The target is an NlpC/P60 domain-containing protein from unclassified Candidatus Epulonipiscium.

Target sequence: MDRLKGFKTCMLAAFIITGVPTFATEVGINTAIITQMSQTRNIETNEVIVLEQNEEVEVLSKVDDKYKVLIDDEIIAYVKQDNLEIKVEEKSTVASLSGSLANNIVSYAKQFIGTPYSYGGTTLGRGVDCSGFTSQVFKGMGISIPRTSKDQYRYGTTVSRDNLQPGDLVFYGYSGSVSHVALYIGNSQIIHASSSRGVEITSLSMNSSMPIIGYKRVV

Starting minibinder sequence: QLTEEQYETIKAILKALIKIKKAQRAANKALGISDESPEMKLTDFQIDMAGWMLMFLDNAYEDQNQ

Every structure and binding outcome described here came from prediction, with nothing measured in the laboratory.

## Variant 1: K22Q

Lys22, in the binder's first helix, hydrogen-bonded to the backbone of target Ser195. With glutamine in its place, the modelled interface improved greatly, and K22Q became the incumbent.

Gln22 kept that bond. On the second helix, the backbone of binder Ile47 gained a hydrogen bond to Ser195, while binder Asp48 lost its bond to the Ser195 backbone. This exchange hardly explains so large a gain. Shedding a positive charge near the target segment that carries Arg197 may have mattered more.

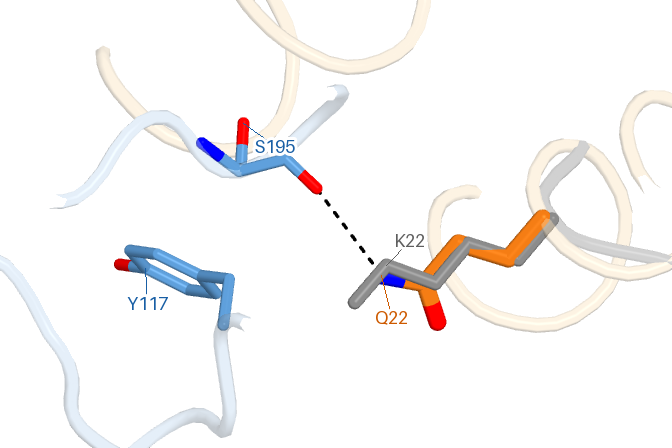
K22Q beside target Tyr117 and Ser195, with the old binder laid onto the new pose, the old side chain gray, the new one orange and target residues blue. The close-ups each come from a single predicted structure, whose polar contacts are dashed; the discussion ignores those that don't recur across predictions.

## Variant 2: D35R

Asp35, in the loop between the binder's helices, only grazed target Val63 and Tyr78 in the incumbent's model. Reversing its charge was predicted to be tolerated, without any gain, and the incumbent stayed.

Arg35 formed a salt bridge with target Glu200 but also came close to target Arg197. The attraction and repulsion may have cancelled, or this loop may simply have contributed little.

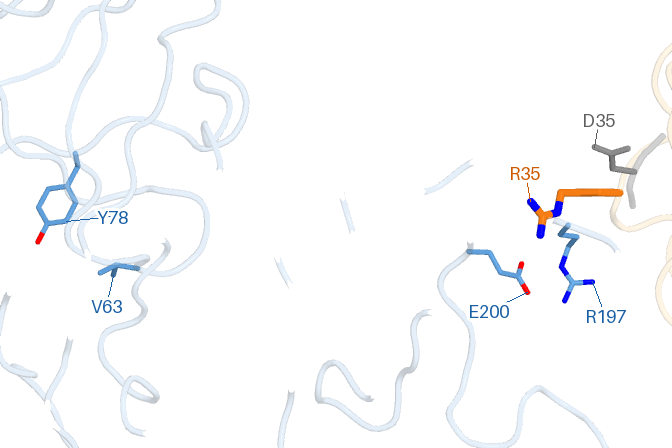
D35R with target Val63, Tyr78, Arg197 and Glu200.

## Variant 3: F56G

Phe56, in the binder's second helix, rested against target Ser177. Removing the side chain altogether was predicted to boost binding, and F56G joined K22Q in the incumbent.

The backbone of Gly56 now hydrogen-bonded to Ser177. Glycine usually costs a helix some stability, but a small polar serine offers an aromatic ring little, and losing the ring probably let the main chain approach the target strand.

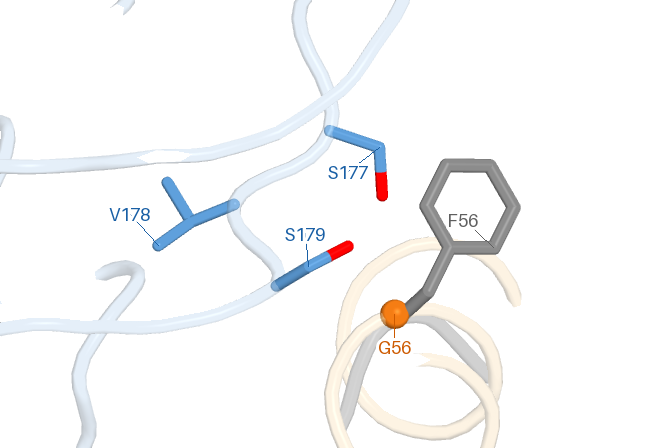
F56G with target Ser177, Val178 and Ser179.

## Variant 4: L54Y

Binder Leu54, also in the second helix, packed against target Tyr119. Mutating it to tyrosine was predicted to be severely damaging, and the mutation was discarded.

Tyr54 still touched Tyr119, but binder Lys11 lost both its hydrogen bond and its packing with that residue, and binder Lys15 lost contact too. The larger side chain seemed to crowd a site where both helices gathered around the target's ring.

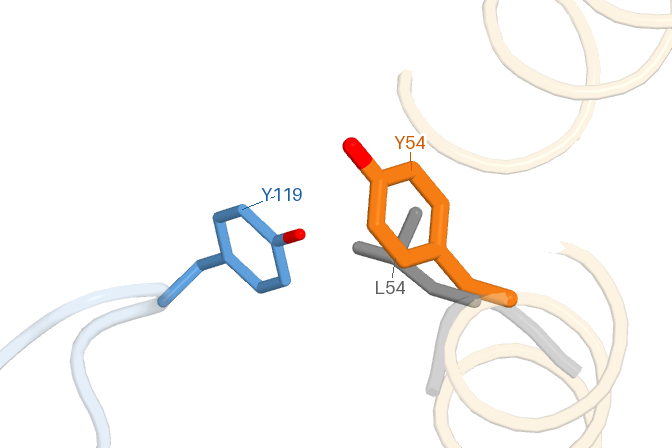
L54Y with target Tyr119.

## Variant 5: M55E

Met55, on the binder's second helix, lay against target Cys130 and Ser179. The modelled interface improved when it became glutamate, so the incumbent now carried K22Q, F56G and M55E.

Glu55 preserved the packing and added a hydrogen bond to target Ser149, although it sat near the negative charge of target Asp129. A good hydrogen-bond acceptor of about methionine's length apparently suited this polar spot well enough to outweigh the repulsion.

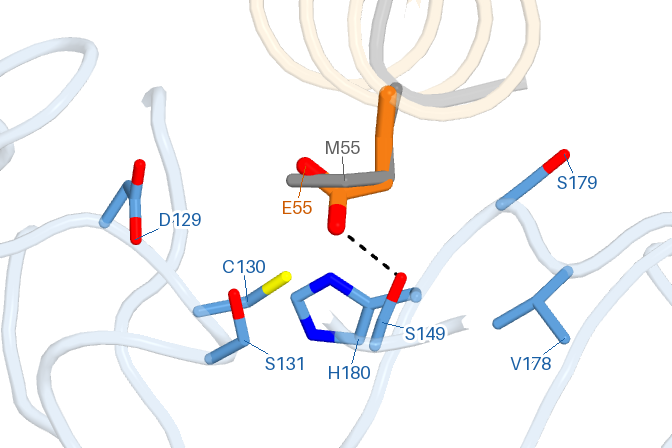
M55E among target Asp129, Cys130, Ser131, Ser149, Val178, Ser179 and His180.

## Variant 6: Q22M

Binder Gln22, hydrogen-bonded to the backbone of target Ser195, was changed to methionine. Predicted binding stayed about level, and glutamine was retained.

Met22 merely brushed target Ser195 and Ser196. Binder Ile47 lost its backbone bond to Ser195 and binder Asp58 its packing on target Tyr119, while new contacts appeared at the periphery, including a salt bridge from binder Lys29 to target Asp64. The hydrogen bond from position 22 thus looked dispensable. Both neutral residues did better than lysine, which supported the idea that its charge had been the liability.

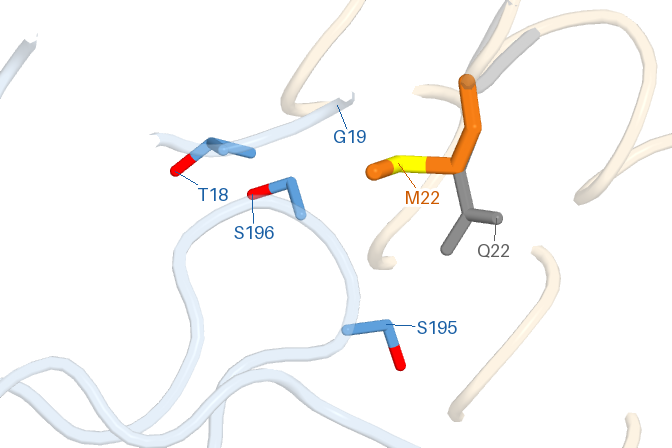
Q22M with target Thr18, Gly19, Ser195 and Ser196, the old binder laid onto the new pose.

## Variant 7: D63Q

Near the end of the binder's second helix, Asp63 packed against target Lys150 and formed salt bridges with it and with Arg154. A neutral glutamine was predicted to be tolerated, and the incumbent was unchanged.

Gln63 made almost no contact with either residue. Exposed ion pairs are often worth little because water competes for them, and neighbouring binder Glu62 could still pair with Lys150.

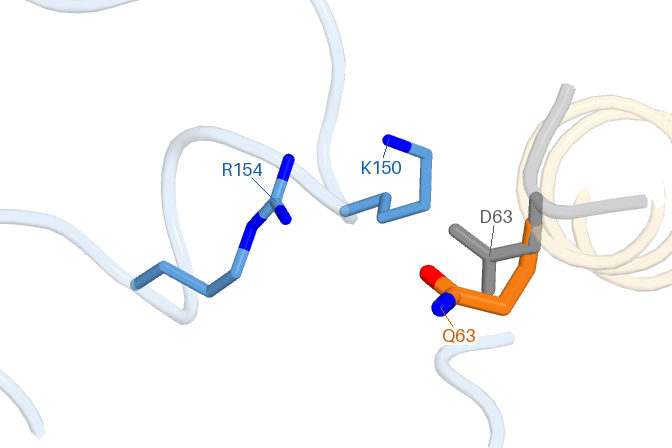
D63Q with target Lys150 and Arg154.

## Variant 8: E55K

Binder Glu55 packed against target Cys130 and Ser179, hydrogen-bonded to Ser149 and lay close to Asp129. Switching it to lysine was predicted to diminish binding sharply, so glutamate stayed.

Lys55 formed a salt bridge with Asp129, kept the packing and also reached target Tyr119. Binder Asp48 and Trp52 even gained polar contacts. However, the bond to Ser149 was gone, and the new positive charge sat near target Arg147. The site probably valued an acceptor for Ser149 more than a partner for Asp129.

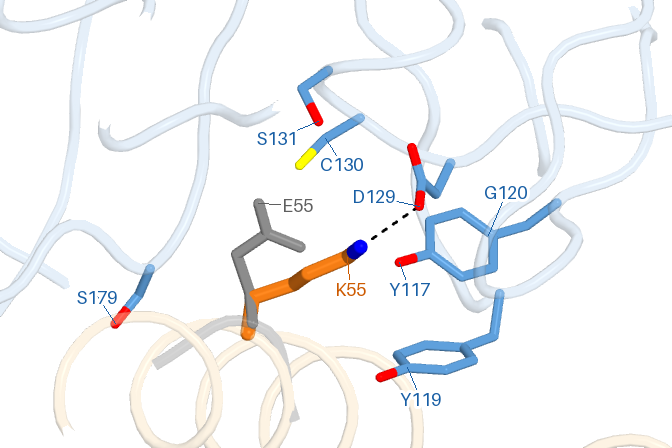
E55K among target Tyr117, Tyr119, Gly120, Asp129, Cys130, Ser131 and Ser179.

## Variant 9: E55H

The same binder glutamate, with its bond to target Ser149 and its packing on Cys130 and Ser179, was next replaced by histidine. The modelled interface deteriorated, though less than with lysine, and Glu55 remained.

His55 hydrogen-bonded to target Tyr117 and packed against Tyr119, Asp129, Cys130 and Ser179, while binder Asp63 lost its packing on target Lys150. Like methionine and lysine, histidine made no bond to Ser149, and touching more residues did not seem to compensate.

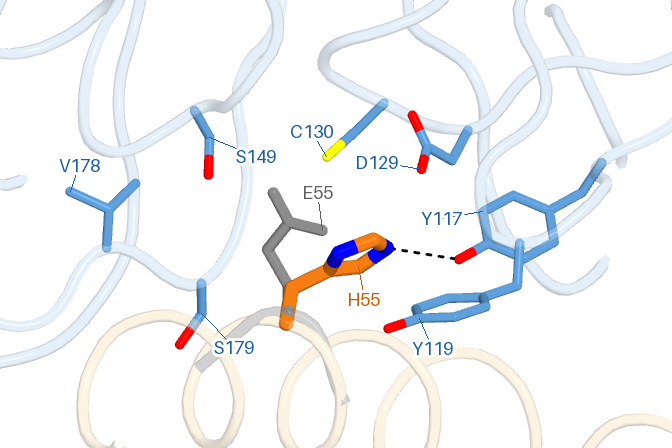
E55H among target Tyr117, Tyr119, Asp129, Cys130, Ser149, Val178 and Ser179.

## Variant 10: N59D

Asn59, a helical turn beyond binder Glu55, hydrogen-bonded to target Ser149 and the backbone of Val178, and packed against Lys150. Mutation to the similarly shaped aspartate was predicted to be highly damaging and was not kept.

Asp59 retained only the packing. Glu55 also let go of Ser149, bonding instead to target Tyr117 and His180. Aspartate lacks asparagine's amide donor, which a backbone carbonyl would need, and its charge may have pushed Glu55 away. One small change thus appeared to undo a shared network.

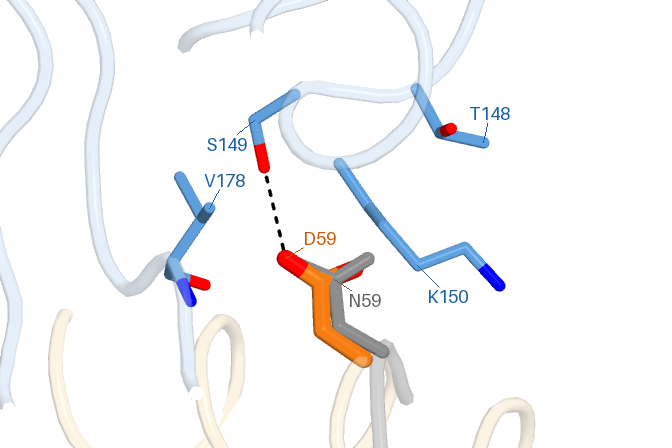
N59D with target Thr148, Ser149, Lys150 and Val178.

## Variant 11: Q66E

The binder's last residue, Gln66, scarcely reached target Lys150. Making it glutamate left the modelled interface about as good as before, and the incumbent stood.

Glu66 formed salt bridges with target Lys150 and Arg154 but also approached Asp151. A chain end is usually mobile, and charge pairs at this edge again seemed to count for little.

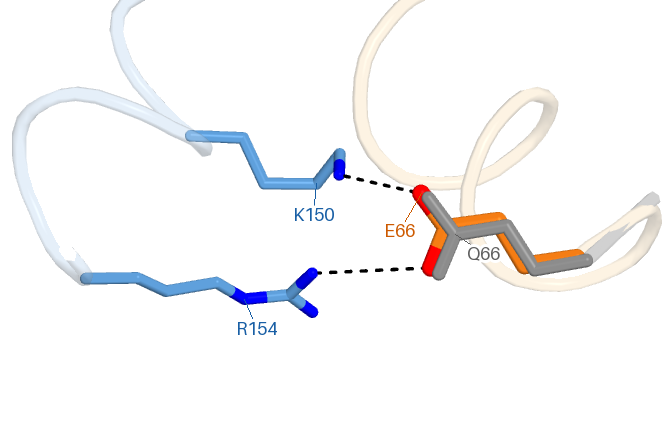
Q66E with target Lys150 and Arg154.

## Variant 12: D48K

Asp48, in the binder's second helix, hydrogen-bonded to target Ser194 and Ser196 and to the Ser196 backbone. Lysine here was predicted to diminish binding drastically, and aspartate was retained.

The variant could not be placed reliably on the target, so its contacts could not be read. A short carboxylate is well suited to accepting bonds from serine hydroxyls and backbone amides. Lysine presumably removed that anchor while bringing a long, positive side chain toward target Arg197.

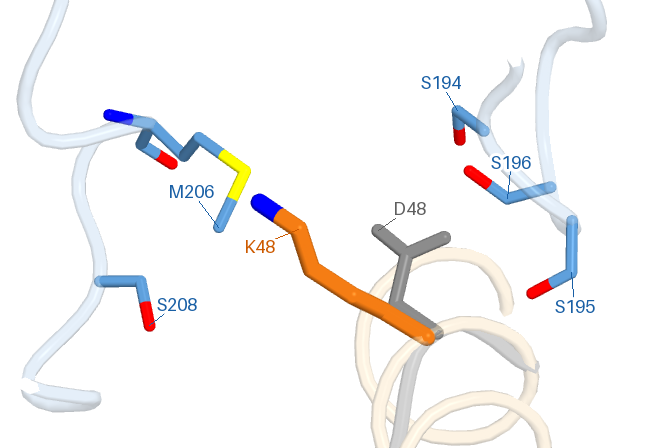
D48K with target Ser194, Ser195, Ser196, Met206 and Ser208, the variant laid onto the earlier design's pose.

## Variant 13: L54Y

Binder Leu54, still packed against target Tyr119, was again mutated to tyrosine, this time next to Glu55. The modelled interface deteriorated badly, and leucine stayed.

Tyr54 touched Tyr119, but binder Lys11 once more lost its packing there. Other contacts shifted, with binder Ile47 losing its backbone bond to target Ser195 and binder Asp35, Asp48 and Trp52 gaining hydrogen bonds. The loss of Lys11 packing in both backgrounds suggested that the ring did not fit comfortably.

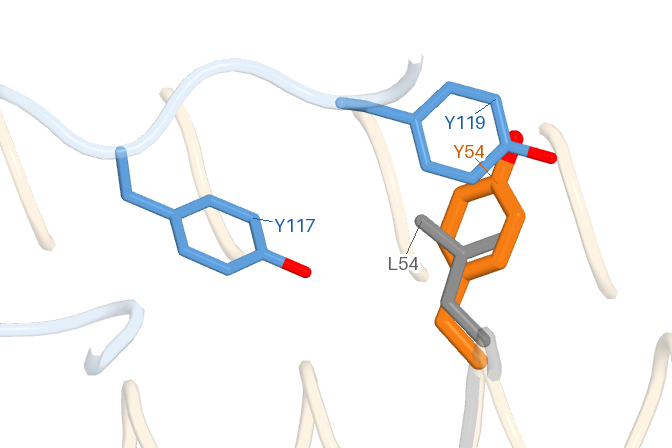
L54Y with target Tyr117 and Tyr119.

## Variant 14: K15L

Lys15, on the binder's first helix, also leaned on target Tyr119. Leucine was predicted to be tolerated but offered no advantage, so it was not carried forward.

Leu15 packed against the same tyrosine, and binder Asp48 gained a hydrogen bond to target Ser195. Lysine had probably been contributing its hydrocarbon stem, a role that leucine could fill equally well.

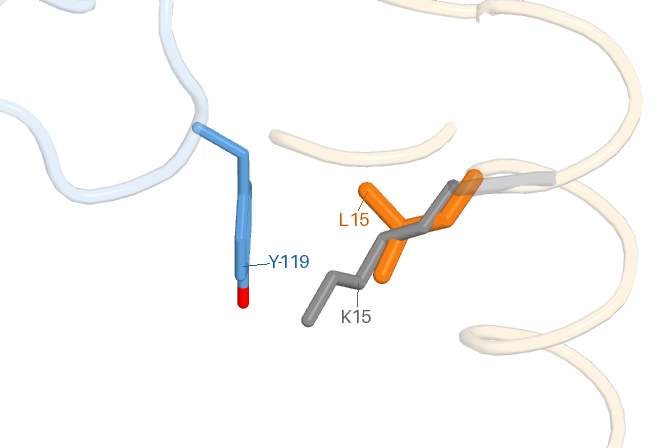
K15L with target Tyr119.

## Variant 15: W52Y

Trp52, in the binder's second helix, covered target His180, Met206 and Met210. With tyrosine there, predicted binding was essentially unchanged, and the incumbent kept tryptophan.

Tyr52 packed against the same residues, and binder Asp35 picked up packing on target Arg197. This largely hydrophobic patch appeared to accept either aromatic ring.

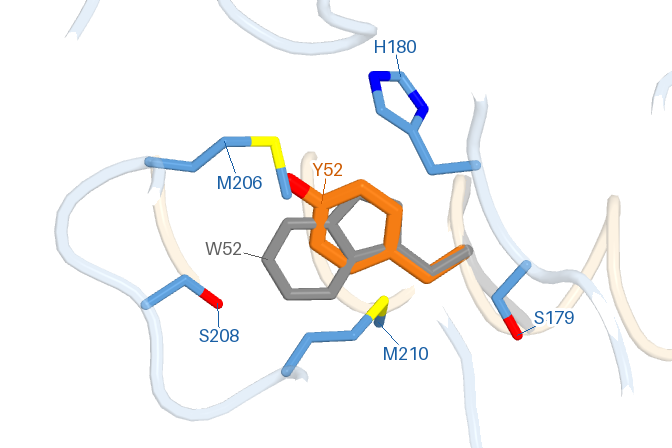
W52Y with target Ser179, His180, Met206, Ser208 and Met210.

## Variant 16: D58E

Asp58, on the binder's second helix, both hydrogen-bonded to target Tyr119 and packed against it. Lengthening it to glutamate was predicted to be damaging, and the mutation was dropped.

Glu58 kept both interactions, so the local contacts did not explain the loss. Farther away, the backbone of binder Ile47 lost its bond to target Ser195 and that of binder Trp52 gained one to target Ser179. Accommodating the extra methylene may have nudged the helix.

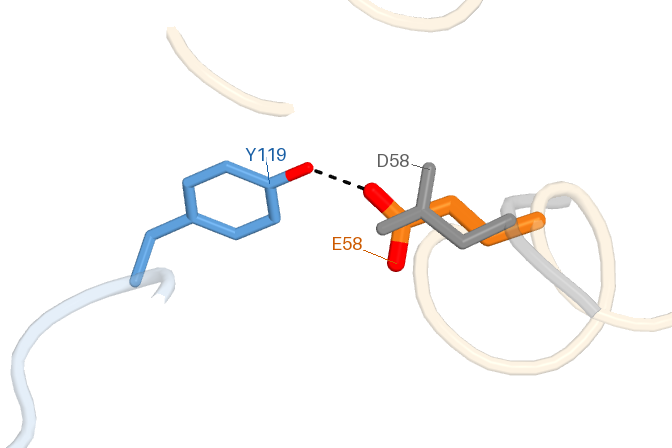
D58E with target Tyr119.

## Variant 17: D35E

In the incumbent's current model, binder Asp35 formed a salt bridge with target Arg197 and lay near target Glu44. Mutation to glutamate was predicted to be neutral, and aspartate stayed.

Glu35 reproduced both the attraction and the repulsion, while binder Asp44 gained packing on Arg197. Together with the earlier arginine, this suggested a loop position largely indifferent to length and charge.

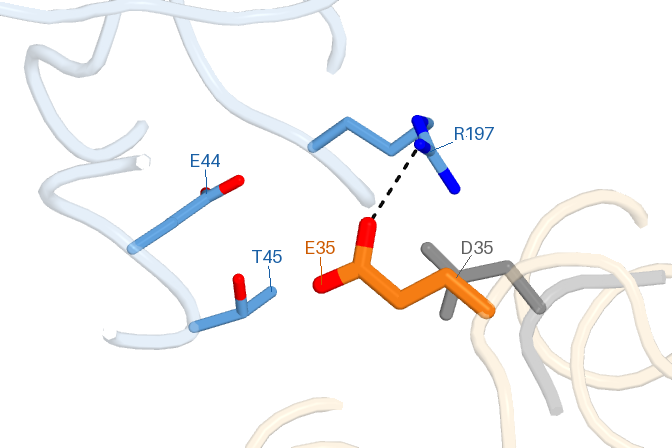
D35E with target Glu44, Thr45 and Arg197.

## The final design

The best design carried K22Q, F56G and M55E. It was predicted to bind far better than the starting minibinder, and its interface was modelled with confidence.

Final sequence: QLTEEQYETIKAILKALIKIKQAQRAANKALGISDESPEMKLTDFQIDMAGWMLEGLDNAYEDQNQ

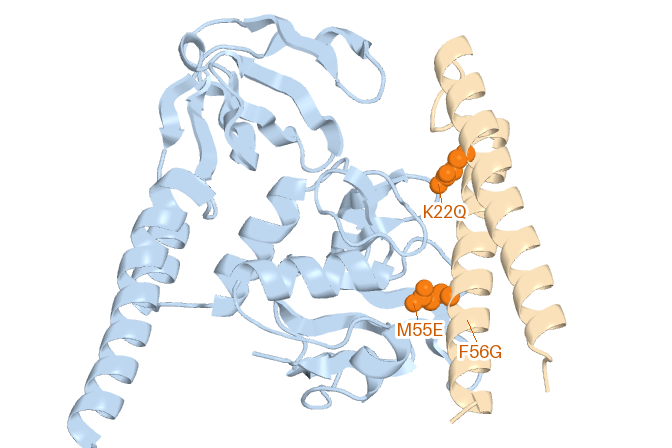
The whole final complex, with the target pale blue, the binder pale orange and the side chains that differ from the start as orange spheres.

## What this target wants from a binder

The predictions favored a second helix held by well-matched polar side chains. Binder Asp48 anchored it at target Ser194 and Ser196, while binder Glu55 and Asn59 shared target Ser149, with the asparagine also reaching the Val178 backbone. Between these anchors, tryptophan or tyrosine at binder position 52 covered target His180, Met206 and Met210, and glycine suited position 56 better than phenylalanine. Binder Asp44 and Ile47 also contacted the target's Ser195 to Arg197 segment, but their importance went untested.

Around target Tyr119, the models preferred the compact binder residues Leu54 and Asp58, supported by Lys11 and by either lysine or leucine at 15. Position 22 did best with a neutral side chain. Charge changes at binder positions 35, 63 and 66 made little predicted difference, even when they created salt bridges.

The predictions argued against lysine at binder positions 22, 48 and 55, histidine at 55, aspartate at 59, and added bulk or length at 54 and 58.